User: The target is a Pseudomonas PqiC family protein.

Target sequence: MKKLTILFLVFTLSACSSPDIHYYTLQGLYIPHDKVTMPAPGFRLEVLKVSVPVQVDSPELVVRRNDTGLDILENDRWSAPLADEYQAAMTDRLERRLGTHNSSHLTNTEKLPVISVKIKVRRFESLPGQYDFVDAVWSLTERRGGGREARTLSCSSEFSKPAAADLNSVVMAHQKVLDELAEVIARTLSSWIVNNGGENCQS

Starting nanobody: EVKLVESGGGLVQPGGSLRLSCAASGSISDFRLMGWYRQTPGKQRDLVADIYSSGFINYGDSVKGRFTISRDNTKNTVYLQMNSLKPEDTAVYYCYGFSRGYKFYWGQGTQVTVSS

Structure prediction before any mutation:
Amino acid sequence: MKKLTILFLVFTLSACSSPDIHYYTLQGLYIPHDKVTMPAPGFRLEVLKVSVPVQVDSPELVVRRNDTGLDILENDRWSAPLADEYQAAMTDRLERRLGTHNSSHLTNTEKLPVISVKIKVRRFESLPGQYDFVDAVWSLTERRGGGREARTLSCSSEFSKPAAADLNSVVMAHQKVLDELAEVIARTLSSWIVNNGGENCQS
Amino acid sequence: EVKLVESGGGLVQPGGSLRLSCAASGSISDFRLMGWYRQTPGKQRDLVADIYSSGFINYGDSVKGRFTISRDNTKNTVYLQMNSLKPEDTAVYYCYGFSRGYKFYWGQGTQVTVSS
Repeated sequence: MKKLTILFLVFTLSACSSPDIHYYTLQGLYIPHDKVTMPAPGFRLEVLKVSVPVQVDSPELVVRRNDTGLDILENDRWSAPLADEYQAAMTDRLERRLGTHNSSHLTNTEKLPVISVKIKVRRFESLPGQYDFVDAVWSLTERRGGGREARTLSCSSEFSKPAAADLNSVVMAHQKVLDELAEVIARTLSSWIVNNGGENCQS
Repeated sequence: EVKLVESGGGLVQPGGSLRLSCAASGSISDFRLMGWYRQTPGKQRDLVADIYSSGFINYGDSVKGRFTISRDNTKNTVYLQMNSLKPEDTAVYYCYGFSRGYKFYWGQGTQVTVSS
């Protein structure tokens, strides 16, 4: 009787609780637009589906343990799959820098040239307590109406930031890397539009 | 083995200027990124400015327009020209570099004090 009761209490005390899952985003905090007078640009922006390396293509955060090891963090997740997080975060950053969010009220924007941004992330690395690192290739494609040939400019970028050991700092460092990538893409796009296709990748 | 050595810190009046330098020594001859973070007591380090070997430059919002970063790749040296200094700029300024071997290096820090 007492032995069975003790065994029953041990089993009931071993009942699992749900783990706390923490969600992270590459979107930064909202920054009010200081460019409310910025004129609508003469193009429409389209950020295509972003590809990420297969090793980090996971809802869970993937961090480097050392030169050879990766940890998939069971209880720490992106708010959406990483590729979708990257695409959404880059779209917001580029629209703000280029002023394309100001053209949503223009019904005749469908006649404007479309600039498509394609991003392939070749490396997406997080080493808590040391660094974040991103290596990306990206391209701009302008599709002009009237049967004209599309033009394309291809570039590559590497960005890195120091990261403290906590995951919040790791994600914040990746947000800064995205800010830098968006800045170089926006500078390149702005220069490329003006110079009629002979332009180099900005730095 | 690799050491980053800061110089140029000190005491300056509000509105004054300082120029920080950071030289890398040791066996590493190339950095992908060099720059400066600063730390006020009780706070985490904040980005001041950094510069990639490609020439891409990033500034912290509070220093944009007042500070200018530059580097000499042949000397593995980064410079920070600090103009229009404010009491809020008082901090320890840490040089850092990211090597081609994917390692971050930090200097020992140099104190900048802006006070009347």

All structures and binding outcomes here are computed predictions rather than measurements.

Numbering each chain sequentially, is the binder mutation F56I harmful or helpful?

Expert: Harmful, according to the prediction. F56, in CDR2, lies against the target's strand residue F159, helix residues E180, E183 and V184, and terminal S203. Isoleucine keeps only V184 and S203, and binder S54 loses its backbone hydrogen bond to S203. The broad ring probably covers this patch better.

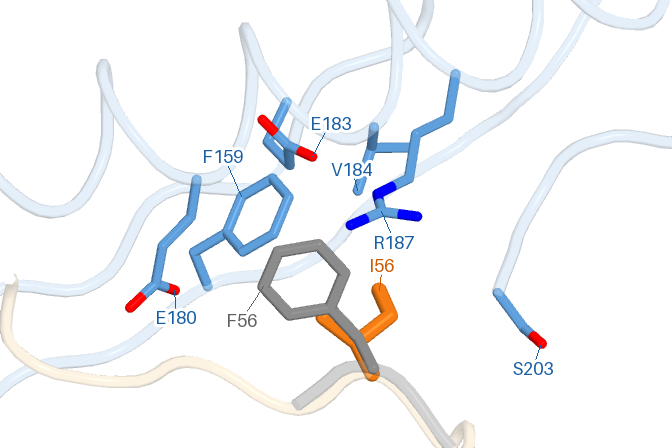
F56I near target F159, E180, E183, V184 and S203, with the old side chain gray, the new one orange and target residues blue. Throughout, dashed lines are the polar contacts of just the one model drawn; a bond that most other predictions lack is treated as absent in the text.

User: Is binding enhanced by the Y102G variant?

Expert: No, predicted binding is greatly diminished. Y102, in CDR3, hydrogen-bonds to target R123 and rests against both R123 and F133. Glycine, with no side chain to replace these contacts, merely grazes target Y131.

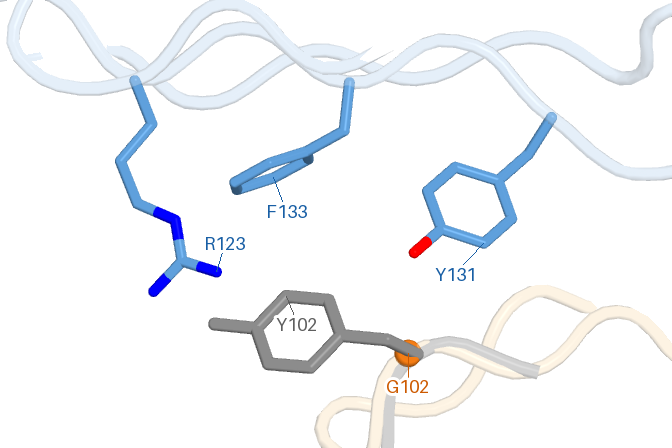
Y102G beside target R123, Y131 and F133.

User: Tag the F56V variant as better, worse or a tie.

Expert: Worse, by a large predicted margin. The variant cannot be placed reliably on the target, so its contacts are unknown. Valine may be too small to span the patch that phenylalanine covers.

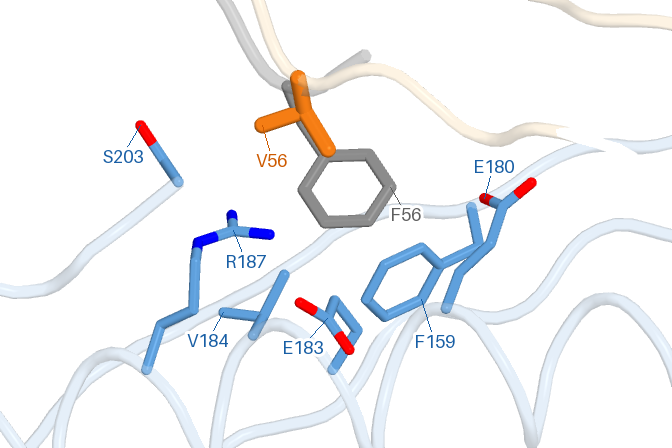
F56V with target F159, E180, E183, V184 and S203.

User: Briefly: N58S and binding?

Expert: It is predicted to improve it. N58, in CDR2, presses against target E180 and hydrogen-bonds to it. The smaller serine keeps just the hydrogen bond, and binder S54 loses its bond to target S203, so the contacts do not explain the gain. The N58S variant becomes the template, the design on which further mutations are made.

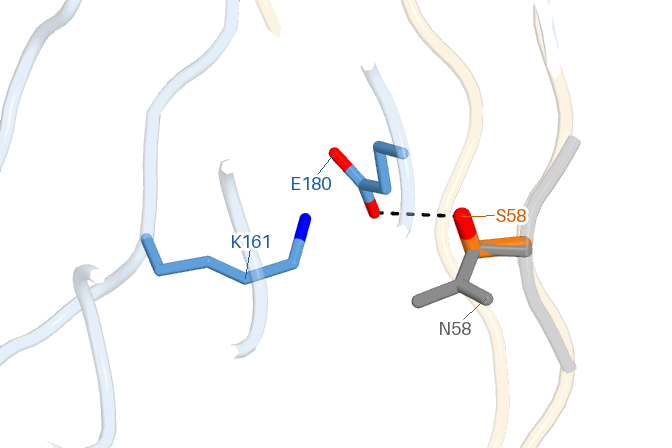
N58S near target K161 and E180.

User: Is F56L harmful or helpful?

Expert: Very harmful, as modelled. Leucine still meets target F159, E180 and V184 but misses E183 and S203. Binder Y52 also loses its hydrogen bond to target K161, and binder Y102 lets go of target R123. Replacing the flat ring may disturb how the whole binder sits.

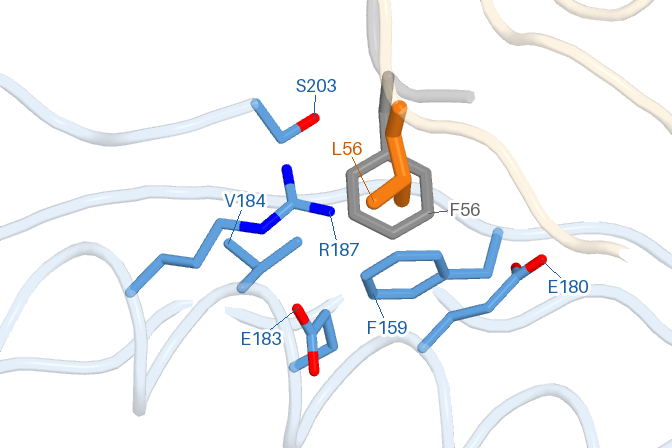
F56L among target F159, E180, E183, V184 and S203.

User: Does G55N enhance binding?

Expert: No, computed binding is essentially unaltered. G55, in CDR2, only brushes target S203, and asparagine finds no lasting partner, which suggests a peripheral position. The template keeps glycine.

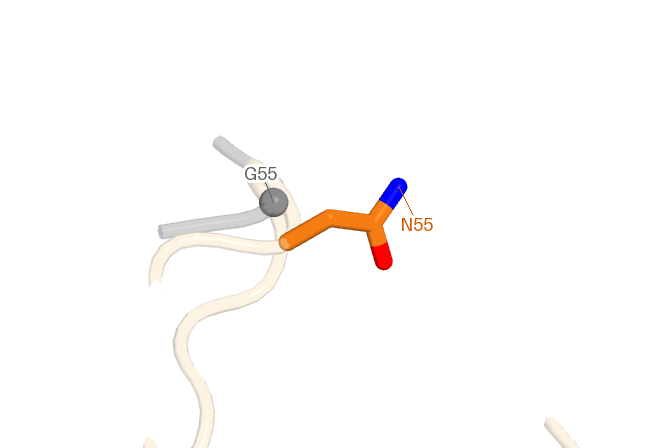
G55N, with no target residue close enough to be drawn.

User: Better, worse or a tie for Y102R?

Expert: A predicted tie. Arginine gives up tyrosine's hydrogen bond to target R123, but lies along R123, Y131 and F133 and forms a salt bridge with target E125. Repulsion from the similarly positive R123 may offset that attraction. The template is unchanged.

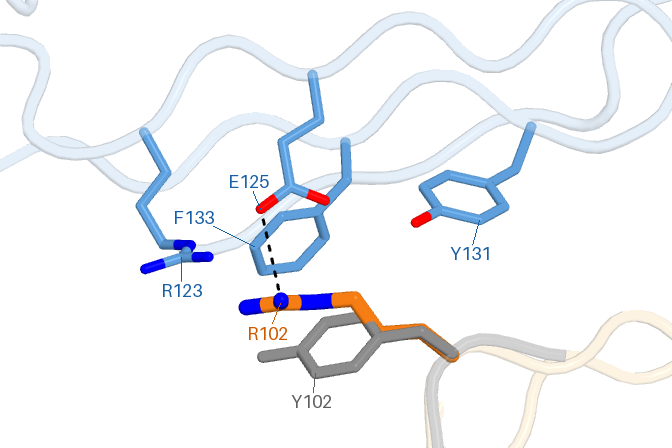
Y102R with target R123, E125, Y131 and F133.

User: In short, what does Y102E do to binding?

Expert: No real effect is predicted, so tyrosine stays. Glutamate trades tyrosine's contacts for a salt bridge with target R123, while sitting near the negative target E125. Either charge thus meets both a partner and a like charge. Given the glycine result, having a side chain that reaches R123 seems to matter more than its charge.

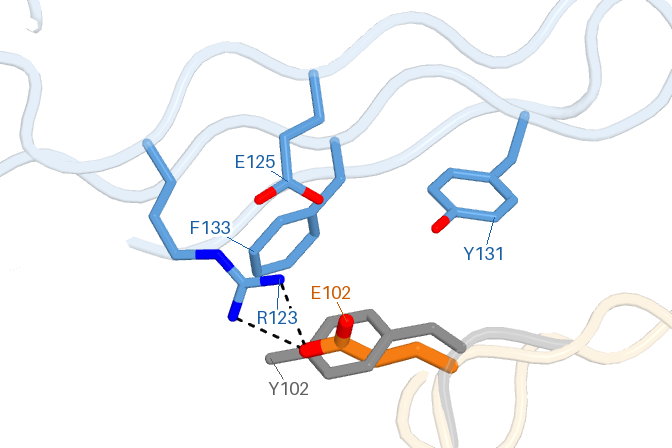
Y102E with target R123, E125, Y131 and F133.

User: Does L33P harm or help?

Expert: It harms predicted binding. L33, in CDR1, lightly touches target S160 and K161, and proline only skims S160. The backbone of binder I57 gains a hydrogen bond to target R187, while binder Y96 loses the contact it has with target P162 in the template. Proline's rigid ring and missing amide hydrogen may suit the local backbone poorly.

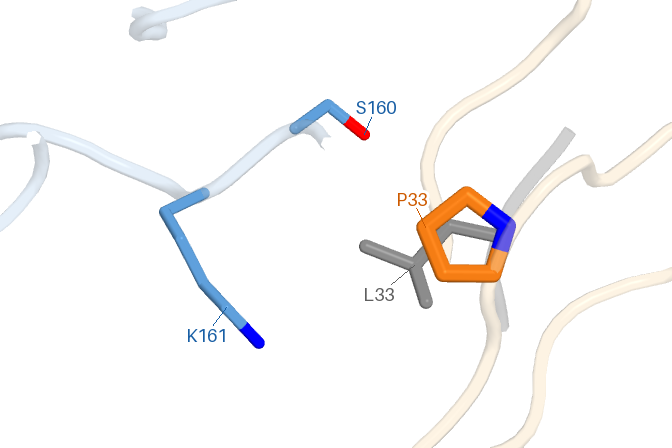
L33P near target S160 and K161.

User: Is binding enhanced by D50Q?

Expert: No, it is expected to fall sharply. D50, in CDR2, forms a salt bridge with target K161 despite lying near the negative target E180. Neutral glutamine hydrogen-bonds to E180 but forfeits the bridge. Binder Y52 also loses its bond to K161, and binder Y96 leaves target P162. The charge pair appears to be worth more than relief from the repulsion.

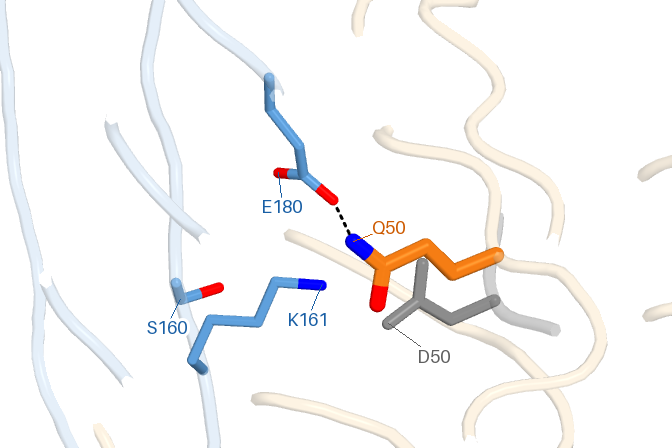
D50Q beside target S160, K161 and E180.

User: Tag F56M: better, worse or tie?

Expert: Far worse in the prediction. Methionine retains phenylalanine's partners except target E183, but binder Y52 loses its bond to target K161, and binder Y102 no longer leans on target R123. A flexible chain is probably a poor substitute for a rigid aromatic face.

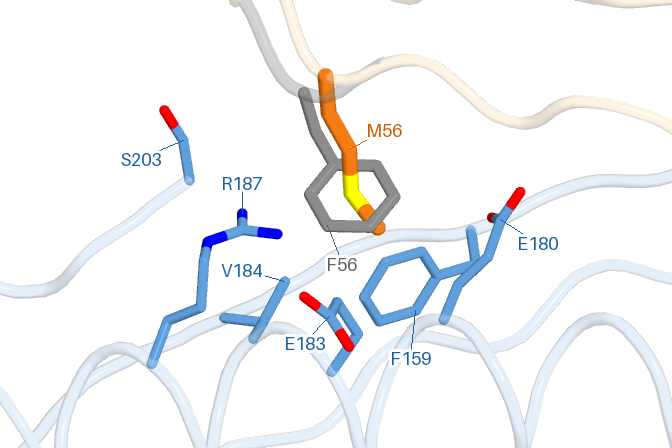
F56M among target F159, E180, E183, V184 and S203.

User: Briefly: L33A and binding?

Expert: It improves predicted binding, and joins N58S in the template. Alanine stays in faint contact with target S160 but not K161. Binder I57 gains a backbone hydrogen bond to target R187, and binder F104 settles against S160. Meanwhile, binder Y52 and S58 lose their respective bonds to target K161 and E180, and binder Y96 leaves target P162.

A small residue may let the binder seat itself better. Proline causes several of the same shifts yet fares worse, so the difference may lie in the backbone.

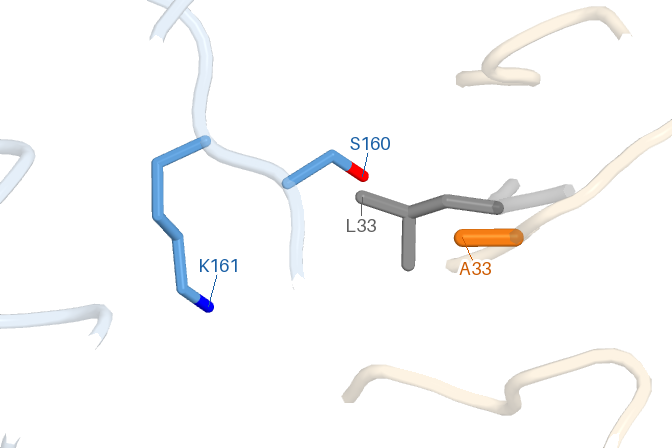
L33A near target S160 and K161.

User: Is F98I harmful or helpful?

Expert: Very harmful, by prediction. F98, in CDR3, nestles against target strand residues Y131, F133 and S160. No dependable arrangement emerges for the variant, so its contacts cannot be described, but those aromatic neighbours plausibly favor another ring.

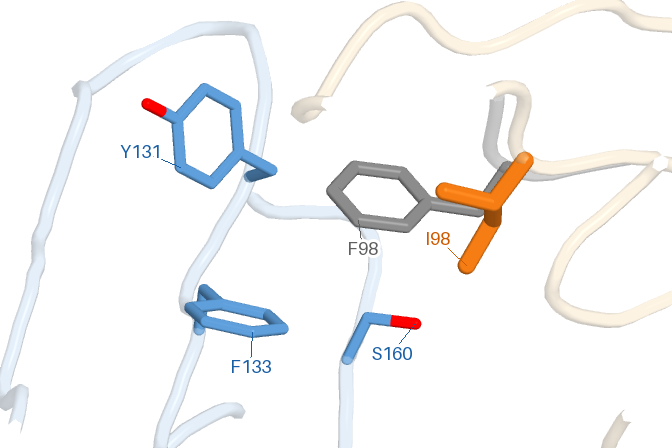
F98I laid onto the earlier design's pose, with target Y131, F133 and S160.

User: Does F56I enhance binding on the current template?

Expert: No, predicted binding is diminished again. Isoleucine keeps target F159, V184 and S203, adding S157 and a backbone hydrogen bond with S203, but loses E180, E183 and R187, all of which F56 now reaches. Binder Y52 shifts its packing from target E180 to E158, binder S58 regains its bond to E180, and binder R32 approaches the like-charged target R123. The new contacts apparently cannot make up for covering less of the helix.

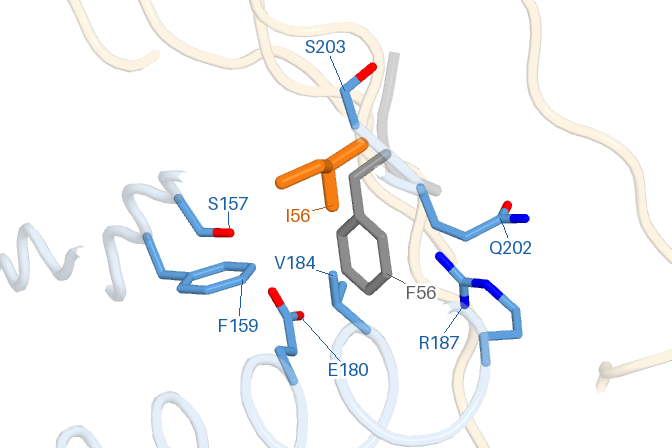
F56I with target S157, F159, E180, V184, R187 and S203.

User: Better, worse or a tie for Y52H?

Expert: Much worse, as computed. Y52, in CDR2, rests on target F159 and E180 and hydrogen-bonds to E180 and the backbone of target S160. Histidine keeps only the F159 contact and the E180 bond, probably because it is shorter. Binder S58 regains its bond to E180, but binder I57 and F104 part from target R187 and S160, respectively.

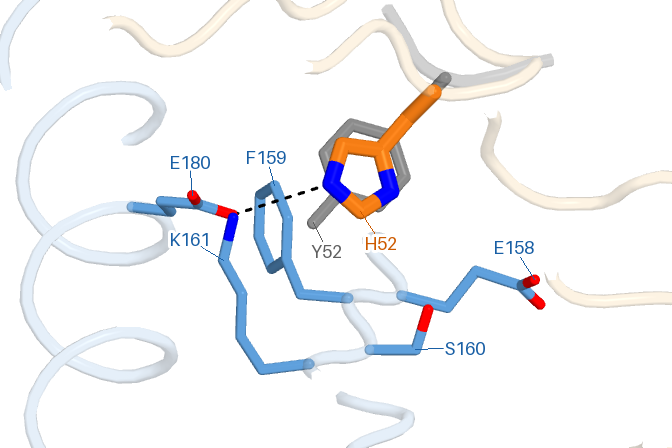
Y52H beside target F159, S160, K161 and E180.

User: Which design is best overall, and what does this target want from a binder?

Expert: The best carries N58S and L33A, and is predicted to bind far better than the start, with a confidently modelled interface.

Its sequence: EVKLVESGGGLVQPGGSLRLSCAASGSISDFRAMGWYRQTPGKQRDLVADIYSSGFISYGDSVKGRFTISRDNTKNTVYLQMNSLKPEDTAVYYCYGFSRGYKFYWGQGTQVTVSS

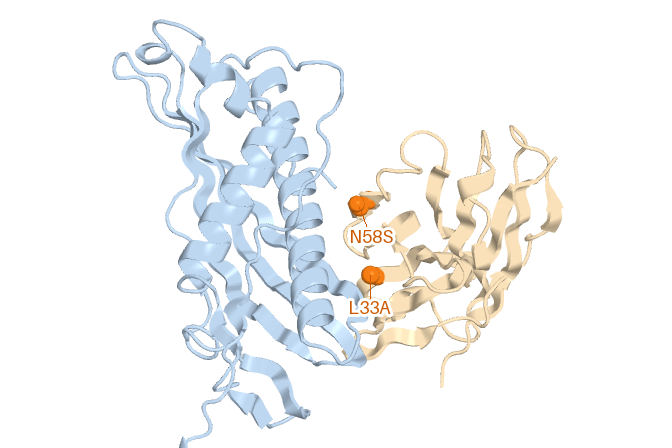
The whole final complex, with the target pale blue, the binder pale orange and the side chains that differ from the start as orange spheres.

The predictions favor aromatic side chains across the target's strands and adjacent helix: binder F56 over target F159 and the helix from E180 to R187, binder Y52 reaching target S160 and E180, and binder F98 against target Y131 and F133. They also favor a negative charge at binder position 50, paired with target K161. Binder R32 pairs with target E158, and binder Y37, F104 and W106 gather around target P162, though no variant tests these positions.

Elsewhere on the binder, the predictions prefer small residues at 33 and 58, alanine and serine respectively, and accept tyrosine, arginine or glutamate at 102. They argue against aliphatic replacements for F56, isoleucine at 98, histidine at 52, glutamine at 50, proline at 33 and glycine at 102.